# An antibody against arsenate reductase, one side chain at a time

A glutamate sits on a helix of the Bacteroidota arsenate reductase (glutaredoxin), and in the starting model an antibody Fv gathered its second heavy-chain loop around it. The structures and effects that follow were computed with a structural model, so they are plausible but untested by experiment.

The target: MVKIYHNNKCGKSRTALKELTAAGLEVEVIEYLKTPLDSTQLEILVTELGITPYDLIRRGEKIFKELYKSSDPDKVDWLQAMVNHPILIERPIIQKKGLAVIGRSLESLQKIIAY

The starting antibody: VH: QVQLQESGPGLVAPSQSLSITCTVSGFSLTNYIVNWVRQPPGKGLEWLGMIALTGRTAYNSALKSRLSISKDNSKSQVFLKMNSLHTDDTARYYCARTRNRSFRYWGQGTTVTVSS VL: DIVLTQSPASLSASVGETVTITCRASGNIFFFFAWYQQKQGKSPQLLVYYENTLADGVPSRFSGSGSGTQYSLKINSLQPDDFGSYYCQHNYGGYTFGGGTKLEIK

Predicted complex (target, then binder):
């Protein structure tokens, strides 16, 4: 059983879902733009990813540029930023047995499939 | 620019409690996990516990009943409390910041001696 | 709980030699593995994380390797500044350090 935090409008998110299914994994799809994550859920994800919340931020987004472009990254609560603006969350996130990866490369997909 | 600094009591009597403060600068406690690690004189490193971004904690299972970690994000401080001290709790106590599931930035440590 | 058995406990070597320090895990820890150096009287310094990724500023003569339960730190062309203690660490289901290896210059 794996969870994928999925955006169906994202090509890499669709590719990751196809690869997990083709590997024979039982997949739960979480559409985080429709059913938003809270700060506890995001903290668990960044911990399992092994990254900071800022590393999970999609900095090319319009809302990032409008609200955070001139902000000191060290002074912003980035978990709360992603709670308030789920579009900022990098995707897909694949979660399995206490480990998570960002499923945007073949290497990361192979890692989580083999886990 | 990233700094962590421990401040503790130096000398504490057995059976009493230990309180150590880690003061951080150059980053926000809302964005990083902070860990506590100790090292008895001449011995190895022992992980004690951590406090995560939202205040969630985890502890070394062997010491869990005696440990409490808390923080104050607005003061940039992390607190370690250890109860029921023994002389073998004498050690240098460090705080360290997690990234990539490892500890890149460490404080200088503070020595705590447990002795009558 | 996963236990790390680090070996050797101490090691003597000459400048210019290549040394290998090993760490064995009691269960599979995948790639969540790190190595630290601690010089006398100093805080630990991260050398390697995610098994084989060098931390910023660490010379390329250090390298990490391993798979499954067996992990190694290799130091090529040993320098005088390399002596001290070395610790392995895993971050799978918790944080645990190995017992350490004291590296001494002959």
């Amino acid at each position: 059983m794996v969870k994928i935090y999925h955006n169906n409008k994202c090509g890499k998110s669709r590719t990751a879902l196809k690869e997990l299914t083709a590997a024979g994994l039982e997949v739960e799809v979480i559409e985080y733009l429709k059913t938003p994550l809270d700060s506890t859920q995001l903290e668990i994800l960044v911990t399992e990813l092994g990254i900071t919340p800022y590393d999970l931020i999609r900095r090319g987004e319009k809302i990032f540029k409008e609200l955070y472009k001139s902000s000191d990254p060290d002074k912003v609560d980035w978990l709360q930023a992603m709670v308030n603006h789920p579009i900022l969350i990098e995707r897909p996130i694949i979660q399995k047995k206490g480990l998570a990866v960002i499923g945007r490369s073949l290497e990361s997909l192979q890692k989580i499939i083999a886990y | 620019q990233v700094q962590l600094q421990e401040s503790g009591p130096g000398l504490v009597a057995p059976s009493q409690s230990l309180s150590i403060t880690c003061t951080v600068s150059g980053f926000s406690l809302t964005n990083y996990i902070v860990n506590w690690v100790r090292q008895p004189p001449g011995k190895g490193l022992e992980w004690l516990g951590m406090i995560a971004l939202t205040g969630r904690t985890a502890y070394n299972s062997a010491l869990k009943s005696r440990l409490s970690i808390s923080k104050d994000n607005s003061k940039s401080q992390v607190f370690l409390k250890m109860n029921s001290l023994h002389t073998d709790d004498t050690a240098r106590y460090y705080c360290a910041r997690t990234r990539n599931r490892s500890f890149r930035y460490w404080g200088q440590g503070t020595t705590v001696t447990v002795s009558s | 709980d996963i236990v790390l058995t680090q070996s050797p406990a101490s090691l003597s070597a000459s400048v210019g030699e290549t040394v290998t320090i090993t760490c064995r895990a009691s269960g599979n820890i995948f790639f969540f593995f790190a190595w630290y150096q601690q010089k006398q009287g100093k805080s630990p310094q991260l050398l390697v994380y995610y098994e084989n990724t060098l931390a910023d500023g660490v010379p390329s003569r250090f390298s990490g390797s391993g798979s499954g339960t067996q992990y190694s730190l290799k130091i090529n062309s040993l320098q005088p500044d390399d002596f001290g203690s070395y610790y392995c660490q895993h971050n799978y289901g918790g944080y645990t350090f190995g017992g350490g290896t004291k590296l001494e210059i002959k």

Antibody residues carry the prefix H: or L: for the heavy or light chain, and target residues carry none. Numbering runs sequentially along each chain.

The glutamate was E43, which formed a salt bridge with H:R56 and hydrogen bonds with H:L53 and H:T54. CDR-H3 followed the stretch from E48 to D55, CDR-H1 reached V76 to W78, and the light chain covered L99, K111 and Y115. Each round made substitutions in the parent, the best design up to that point, and was judged against it.

## The light-chain patch and the E43 helix

Round 1 made L:F32M in CDR-L1, which was predicted to be strongly beneficial. Both side chains rested against L99, on a target strand, so the contacts alone did not explain the gain. A flexible methionine may have fitted that leucine more comfortably than a rigid ring. The substitution was carried forward.

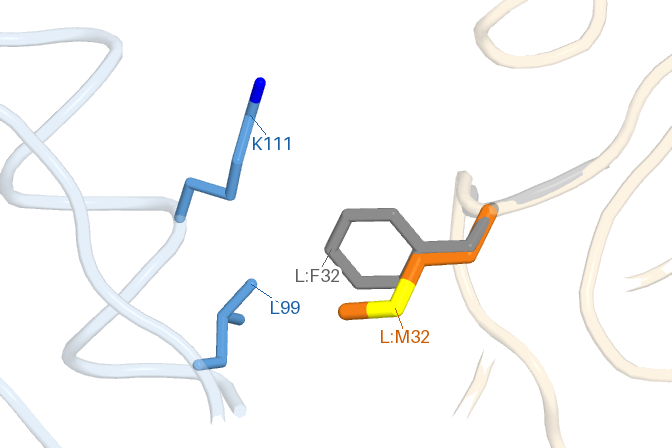
L:F32M beside L99 and K111, with the old side chain in gray, the new one in orange and the target in blue. In every panel, a dashed line is a polar contact in that particular model; the text follows the consensus of the predictions, so the two can differ.

In round 2, H:N31Q + H:T54L + H:R101H was predicted to be beneficial. In CDR-H1, the longer amide hydrogen-bonded to the backbone of P73 instead of V76 and W78. In CDR-H2, leucine gave up threonine's hydrogen bonds to E43 but reached the nonpolar L79, while H:A52 and H:L53 lost touch with E43. In CDR-H3, histidine lay along E48, L49 and G50 and bonded to their backbone, where arginine had bonded only to E48. None could be credited alone, and all three entered the parent.

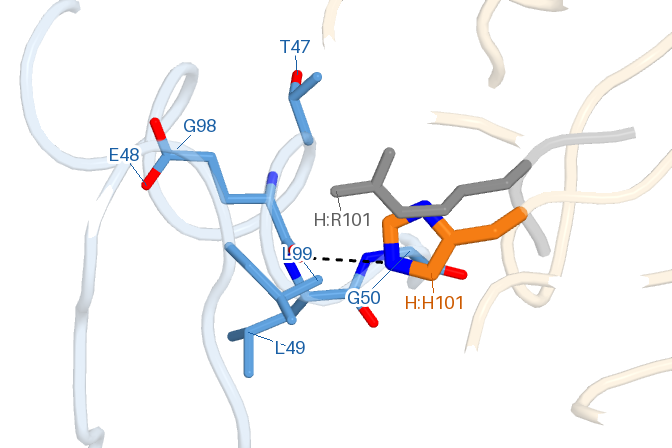
H:R101H beside T47 to G50, G98 and L99.

Round 3 tried H:L53G + H:R99I + L:Y50N, and the prediction was strongly deleterious. The model could not place this antibody reliably, leaving no new contacts to read. In the parent, H:L53 had leaned on P53, H:R99 had paired with D55, and L:Y50 had only grazed L49. Removing a nonpolar contact and a salt bridge together may have been too costly.

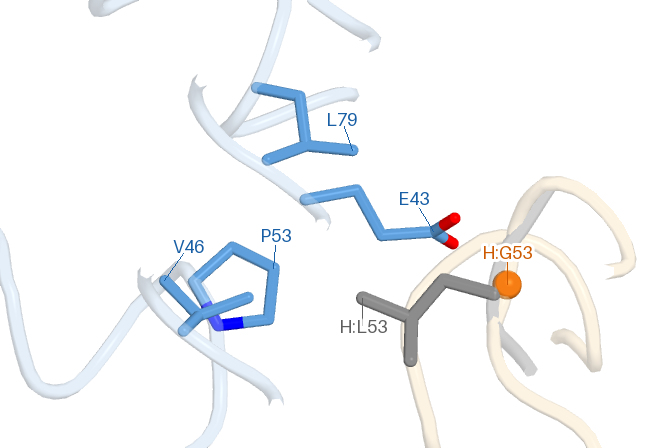
H:L53G among E43, V46, P53 and L79.

H:I33K, in round 4, was predicted to be strongly deleterious. This CDR-H1 position touched T47 before and after, so no lost contact accounted for the drop. One possibility is that lysine put a charge in a sheltered spot better suited to a compact hydrocarbon.

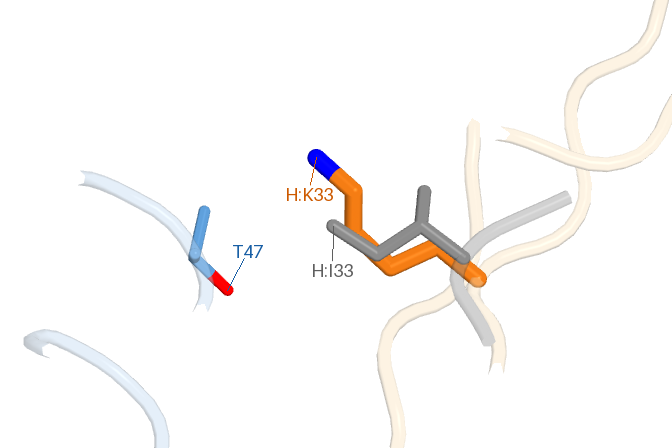
H:I33K next to T47.

## The flanks near V76 and Y115

For round 5, H:Q31N + H:R56G + L:F30G, the predicted effect was strongly deleterious. The restored asparagine bonded to the backbone of V76 in place of P73. Glycine at H:56 lost the salt bridge to E43 and a hydrogen bond to T47, and glycine at L:30 scarcely reached Y115. New backbone bonds from H:L53 and H:L54 to E43 did not compensate. The salt bridge was a plausible cause, though it was not tested separately.

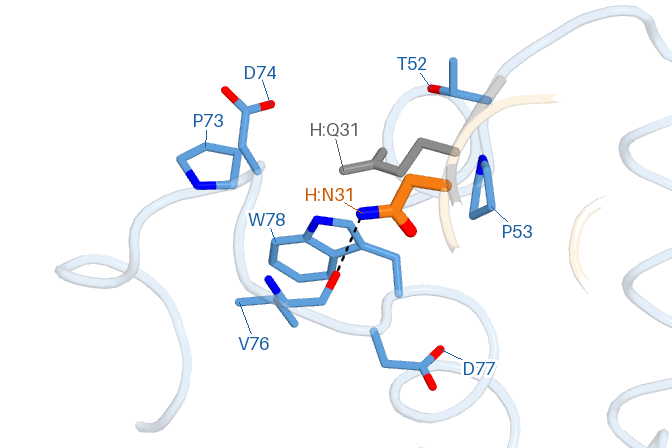
H:Q31N with T52, P53, P73, D74 and V76 to W78.

Round 6 combined H:T30M + H:L54H + L:Y50M and was predicted to be deleterious. Methionine at H:30 reached K75, where threonine had only brushed P53. Histidine at H:54 kept L79 and bonded to D77, but left S39 and E43, and L:M50 had no lasting partner. H:H101 also loosened its hold on L49 and G50, suggesting that the new peripheral contacts came at the expense of central ones.

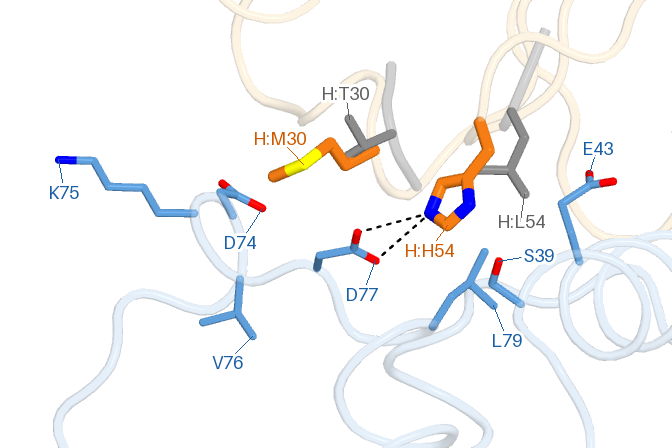
H:L54H and H:T30M near S39, E43, D74 to D77 and L79.

H:T30R + H:R56S + L:F31Y, in round 7, was predicted to be deleterious. Arginine at H:30 merely skimmed P53, as threonine had. Serine at H:56 could hydrogen-bond to E43 but offered no counter-charge, and the bond to T47 disappeared. Tyrosine at L:31 lost phenylalanine's contacts with L99, V101 and K111. Which loss mattered remained open.

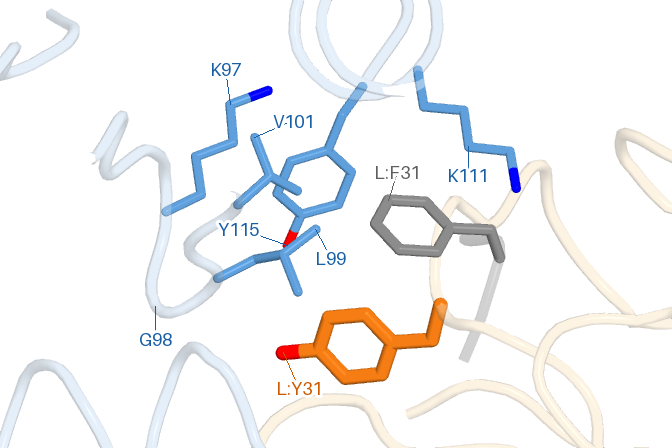
L:F31Y near K97 to L99, V101, K111 and Y115.

Round 8 made L:F30W alone, and it was predicted to be neutral. Tryptophan lay against Y115 just as phenylalanine had, and across the interface H:L53 picked up L79. The larger ring found no new partner, and the parent stayed.

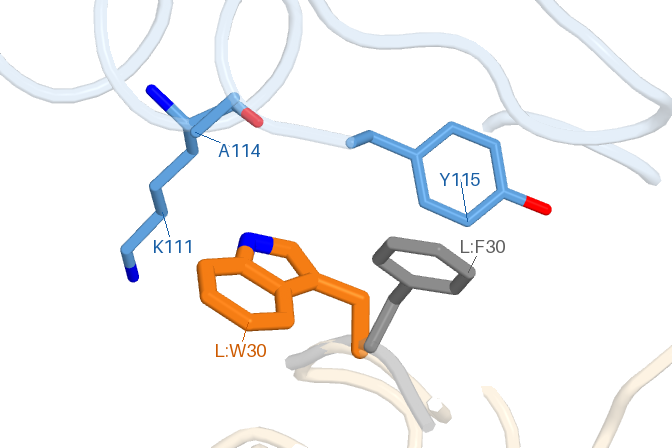
L:F30W beside K111, A114 and Y115.

In round 9, H:F27A + L:F30M + L:F31W came out as deleterious in the prediction. Methionine at L:30 kept Y115 and added L99, while tryptophan at L:31 gave up L99 but held V101 and K111. That exchange explained little. H:27 had no stable target contact in either form, but a phenylalanine there often supports CDR-H1 from within, so the cost may have been internal.

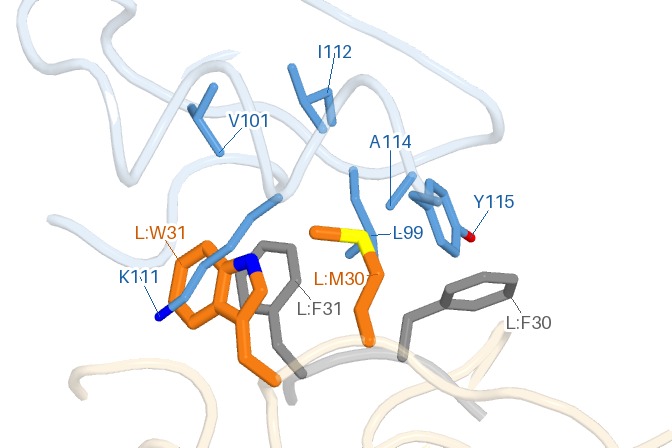
L:F31W and L:F30M with L99, V101, K111, I112, A114 and Y115.

## CDR-H3 and the G50 loop

Round 10 introduced H:T30I + H:R99Y + L:F30Y, a set predicted to be beneficial. Tyrosine at H:99 replaced the salt bridge to D55 with a hydrogen bond and lay against I51, T52 and D55. Its ring can cover surface while its hydroxyl serves the acid, which may suit this mixed patch. H:I30 lightly touched D74 to D77, and L:Y30 added A114 to Y115. H:S28 and H:Q31 also gained hydrogen bonds to D74. All three substitutions were kept, with the credit undivided.

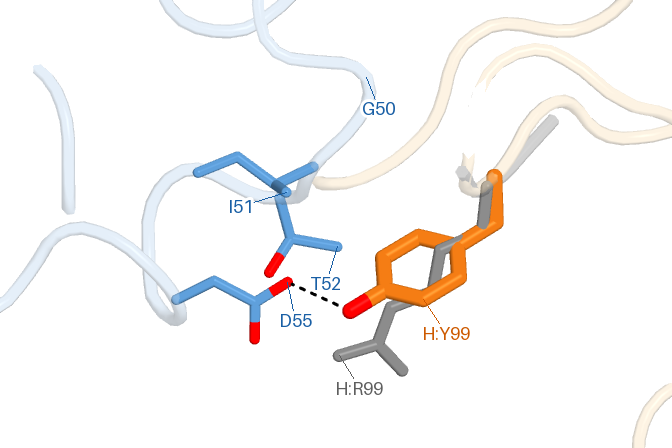
H:R99Y against G50, I51, T52 and D55.

The prediction for H:H101F, in round 11, was deleterious. Phenylalanine still covered E48 to G50 and even reached L99, but it could not make histidine's hydrogen bonds to the backbone of E48 and G50. H:Q31 also let go of D74, and H:L53 lost its bond to E43. The exposed target backbone seemed to need a polar partner more than extra nonpolar surface.

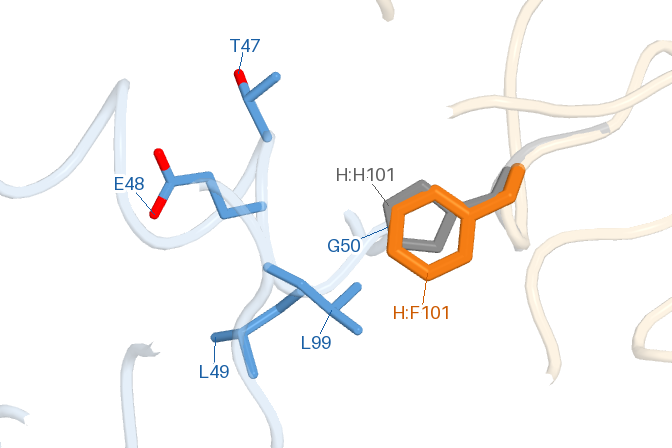
H:H101F beside T47 to G50 and L99.

Round 12, H:Y32A + H:Y99E + H:H101W, was predicted to be strongly deleterious. No dependable binding geometry emerged, so only the parent's contacts offered clues. Alanine removed the ring that had rested on T52, glutamate put a negative charge where tyrosine had met D55, and tryptophan added bulk where histidine had fitted the backbone. Any of these could have contributed.

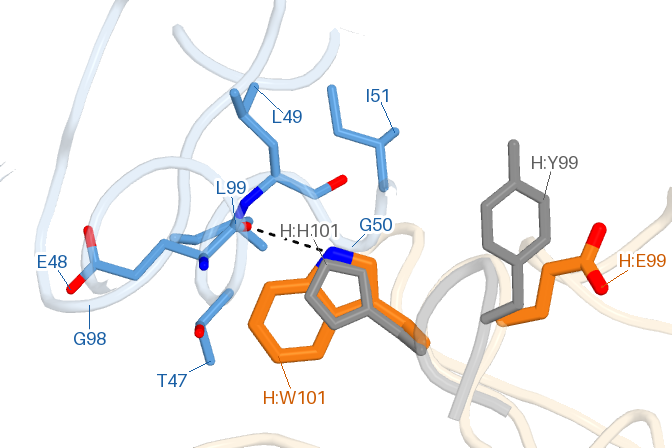
H:H101W and H:Y99E near T47 to I51, G98 and L99.

## CDR-H2 beside P53 and L79

Round 13 tested H:L53G by itself, and it was predicted to be strongly deleterious. The backbone bond to E43 survived, but the contacts with P53 and L79 went with the side chain, and H:S28 and H:Q31 slipped from D74. Leucine apparently filled a nonpolar hollow and steadied the neighboring loop. Its removal could also have accounted for round 3.

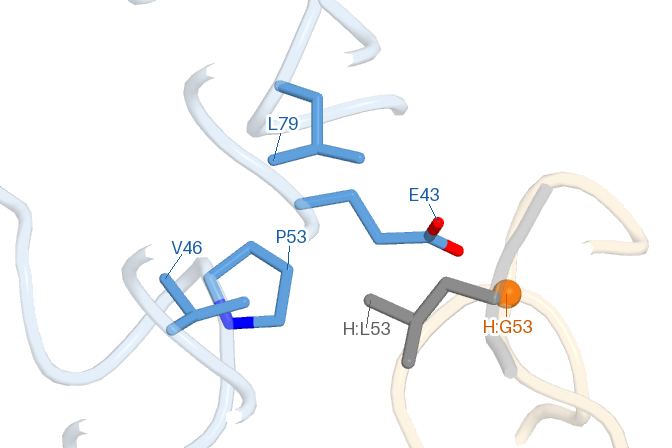
H:L53G with E43, V46, P53 and L79.

H:L53Y followed in round 14, with a strongly deleterious predicted effect. Tyrosine kept leucine's contacts, added V46 and bonded to the backbone of I51. However, H:R56 lost its salt bridge to E43, and H:Y99 came away from I51 and T52. The ring probably made room for itself by displacing its neighbors. With glycine apparently too small and tyrosine too large, the hollow looked leucine-sized.

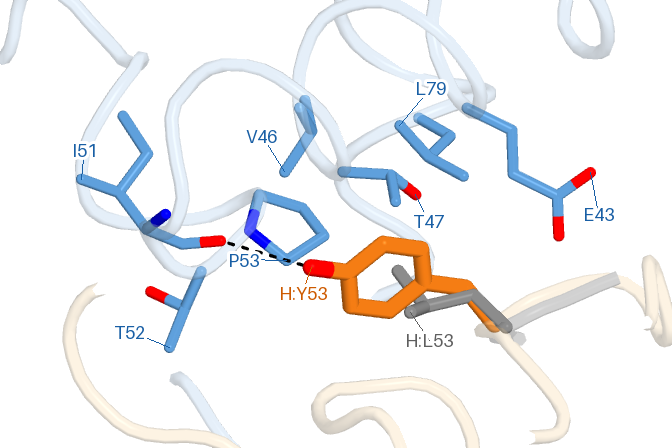
H:L53Y among E43, V46, T47, I51 to P53 and L79.

## The outer loops and the tip of CDR-H3

In round 15, L:Y30Q was predicted to be neutral. Glutamine left A114 and kept only a glancing contact with Y115. Together with round 8, this suggested that the position asked little of its side chain. The parent kept tyrosine.

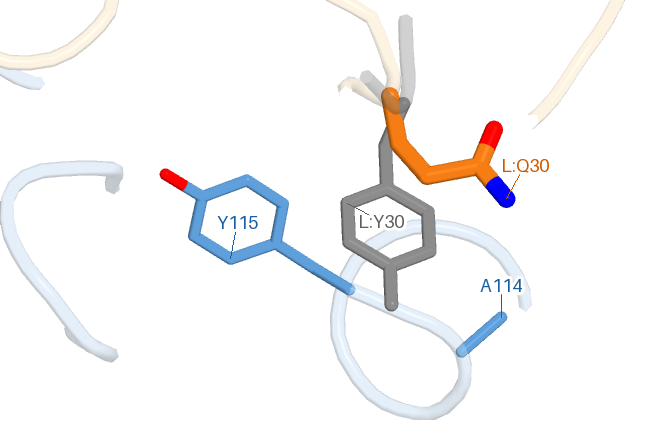
L:Y30Q next to A114 and Y115.

Round 16 brought H:Q31N + H:Y99G + H:N100D, which was predicted to be strongly deleterious. The shorter amide held V76 but lost P73 and D74. Glycine abandoned I51, T52 and D55 and hardly met G50. Aspartate at H:100 preserved the backbone-to-backbone bond with G50, though it added negative charge near an acidic surface. The missing tyrosine was a likely contributor, but it was not isolated.

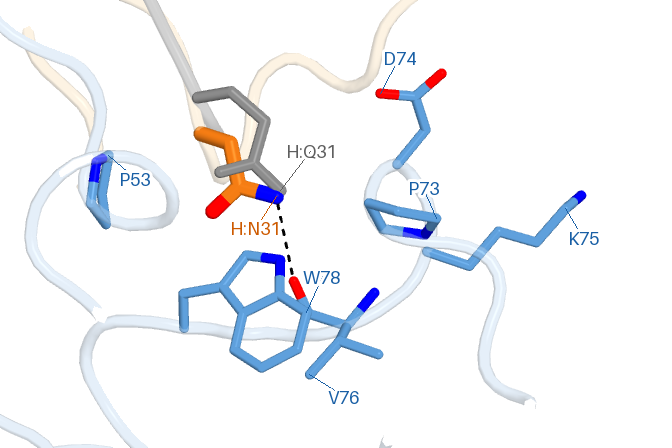
H:Q31N near P53, P73 to V76 and W78.

For L:F31R, in round 17, the prediction was neutral. Arginine lost phenylalanine's contacts with L99 and K111, but L:Y30 and L:Y92 took up L99, and L:Y92 bonded to the backbone of K97. Neighbors seemed able to cover for this position, which made it a less likely culprit in rounds 7 and 9. The substitution was not kept.

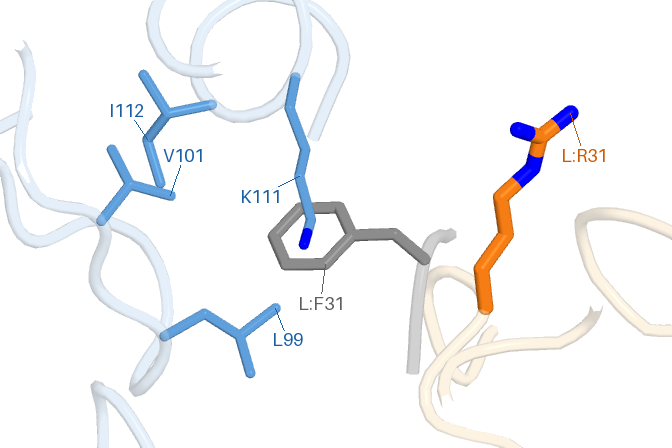
L:F31R beside L99, V101, K111 and I112.

Round 18 made H:A52D + H:N100D + L:Y30G and was predicted to be strongly deleterious. H:D52 lost alanine's contact with E43, and L:G30 left A114 and Y115. H:D100 moved from G50 to D38, S39 and Q80, while CDR-H1 lost its bonds to P73 and D74, indicating a shifted pose. Since H:D100 had stayed on G50 in round 16, repulsion between H:D52 and E43 was a reasonable but unproven explanation.

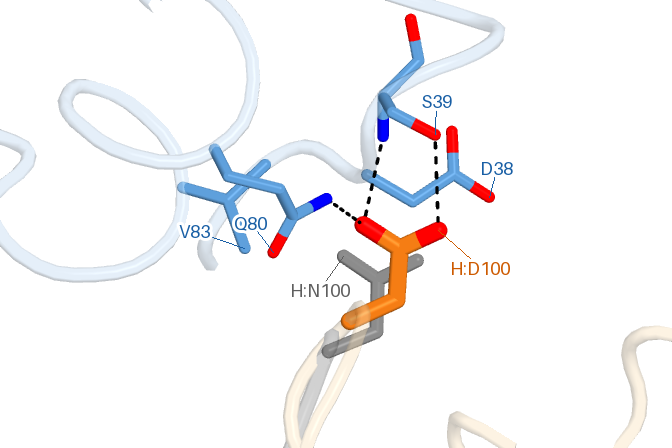
H:N100D near D38, S39, Q80 and V83, with the old antibody overlaid on the new pose.

## The whole interface

The best design was the parent from round 10, predicted to be a large improvement on the start and modelled with a confident interface. It carried H:T30I + H:N31Q + H:T54L + H:R99Y + H:R101H + L:F30Y + L:F32M.

Its sequence: VH: QVQLQESGPGLVAPSQSLSITCTVSGFSLIQYIVNWVRQPPGKGLEWLGMIALLGRTAYNSALKSRLSISKDNSKSQVFLKMNSLHTDDTARYYCARTYNHSFRYWGQGTTVTVSS VL: DIVLTQSPASLSASVGETVTITCRASGNIYFMFAWYQQKQGKSPQLLVYYENTLADGVPSRFSGSGSGTQYSLKINSLQPDDFGSYYCQHNYGGYTFGGGTKLEIK

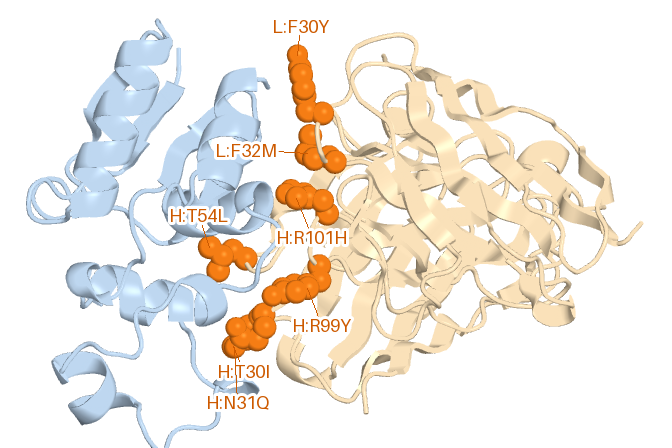
The final complex, with the target in pale blue, the antibody in pale orange and the side chains that differ from the start as orange spheres.

The predictions favored a heavy chain that matched this surface in both size and polarity. Single substitutions gave the clearest guidance: leucine at H:53 against P53 and L79, isoleucine over lysine at H:33 against T47, and a hydrogen-bonding histidine at H:101 along the E48 to G50 backbone. Combined substitutions pointed less firmly to arginine at H:56 for E43, leucine at H:54 for L79, tyrosine at H:99 across I51, T52 and D55, and glutamine at H:31 for the P73 to V76 loop.

On the light chain, the predictions clearly preferred methionine to phenylalanine at L:32 against L99, while L:30 and L:31 tolerated quite different side chains. They argued against emptying or overfilling the H:53 hollow, against trading backbone hydrogen bonds for nonpolar bulk and, more tentatively, against placing acids near E43 and D55.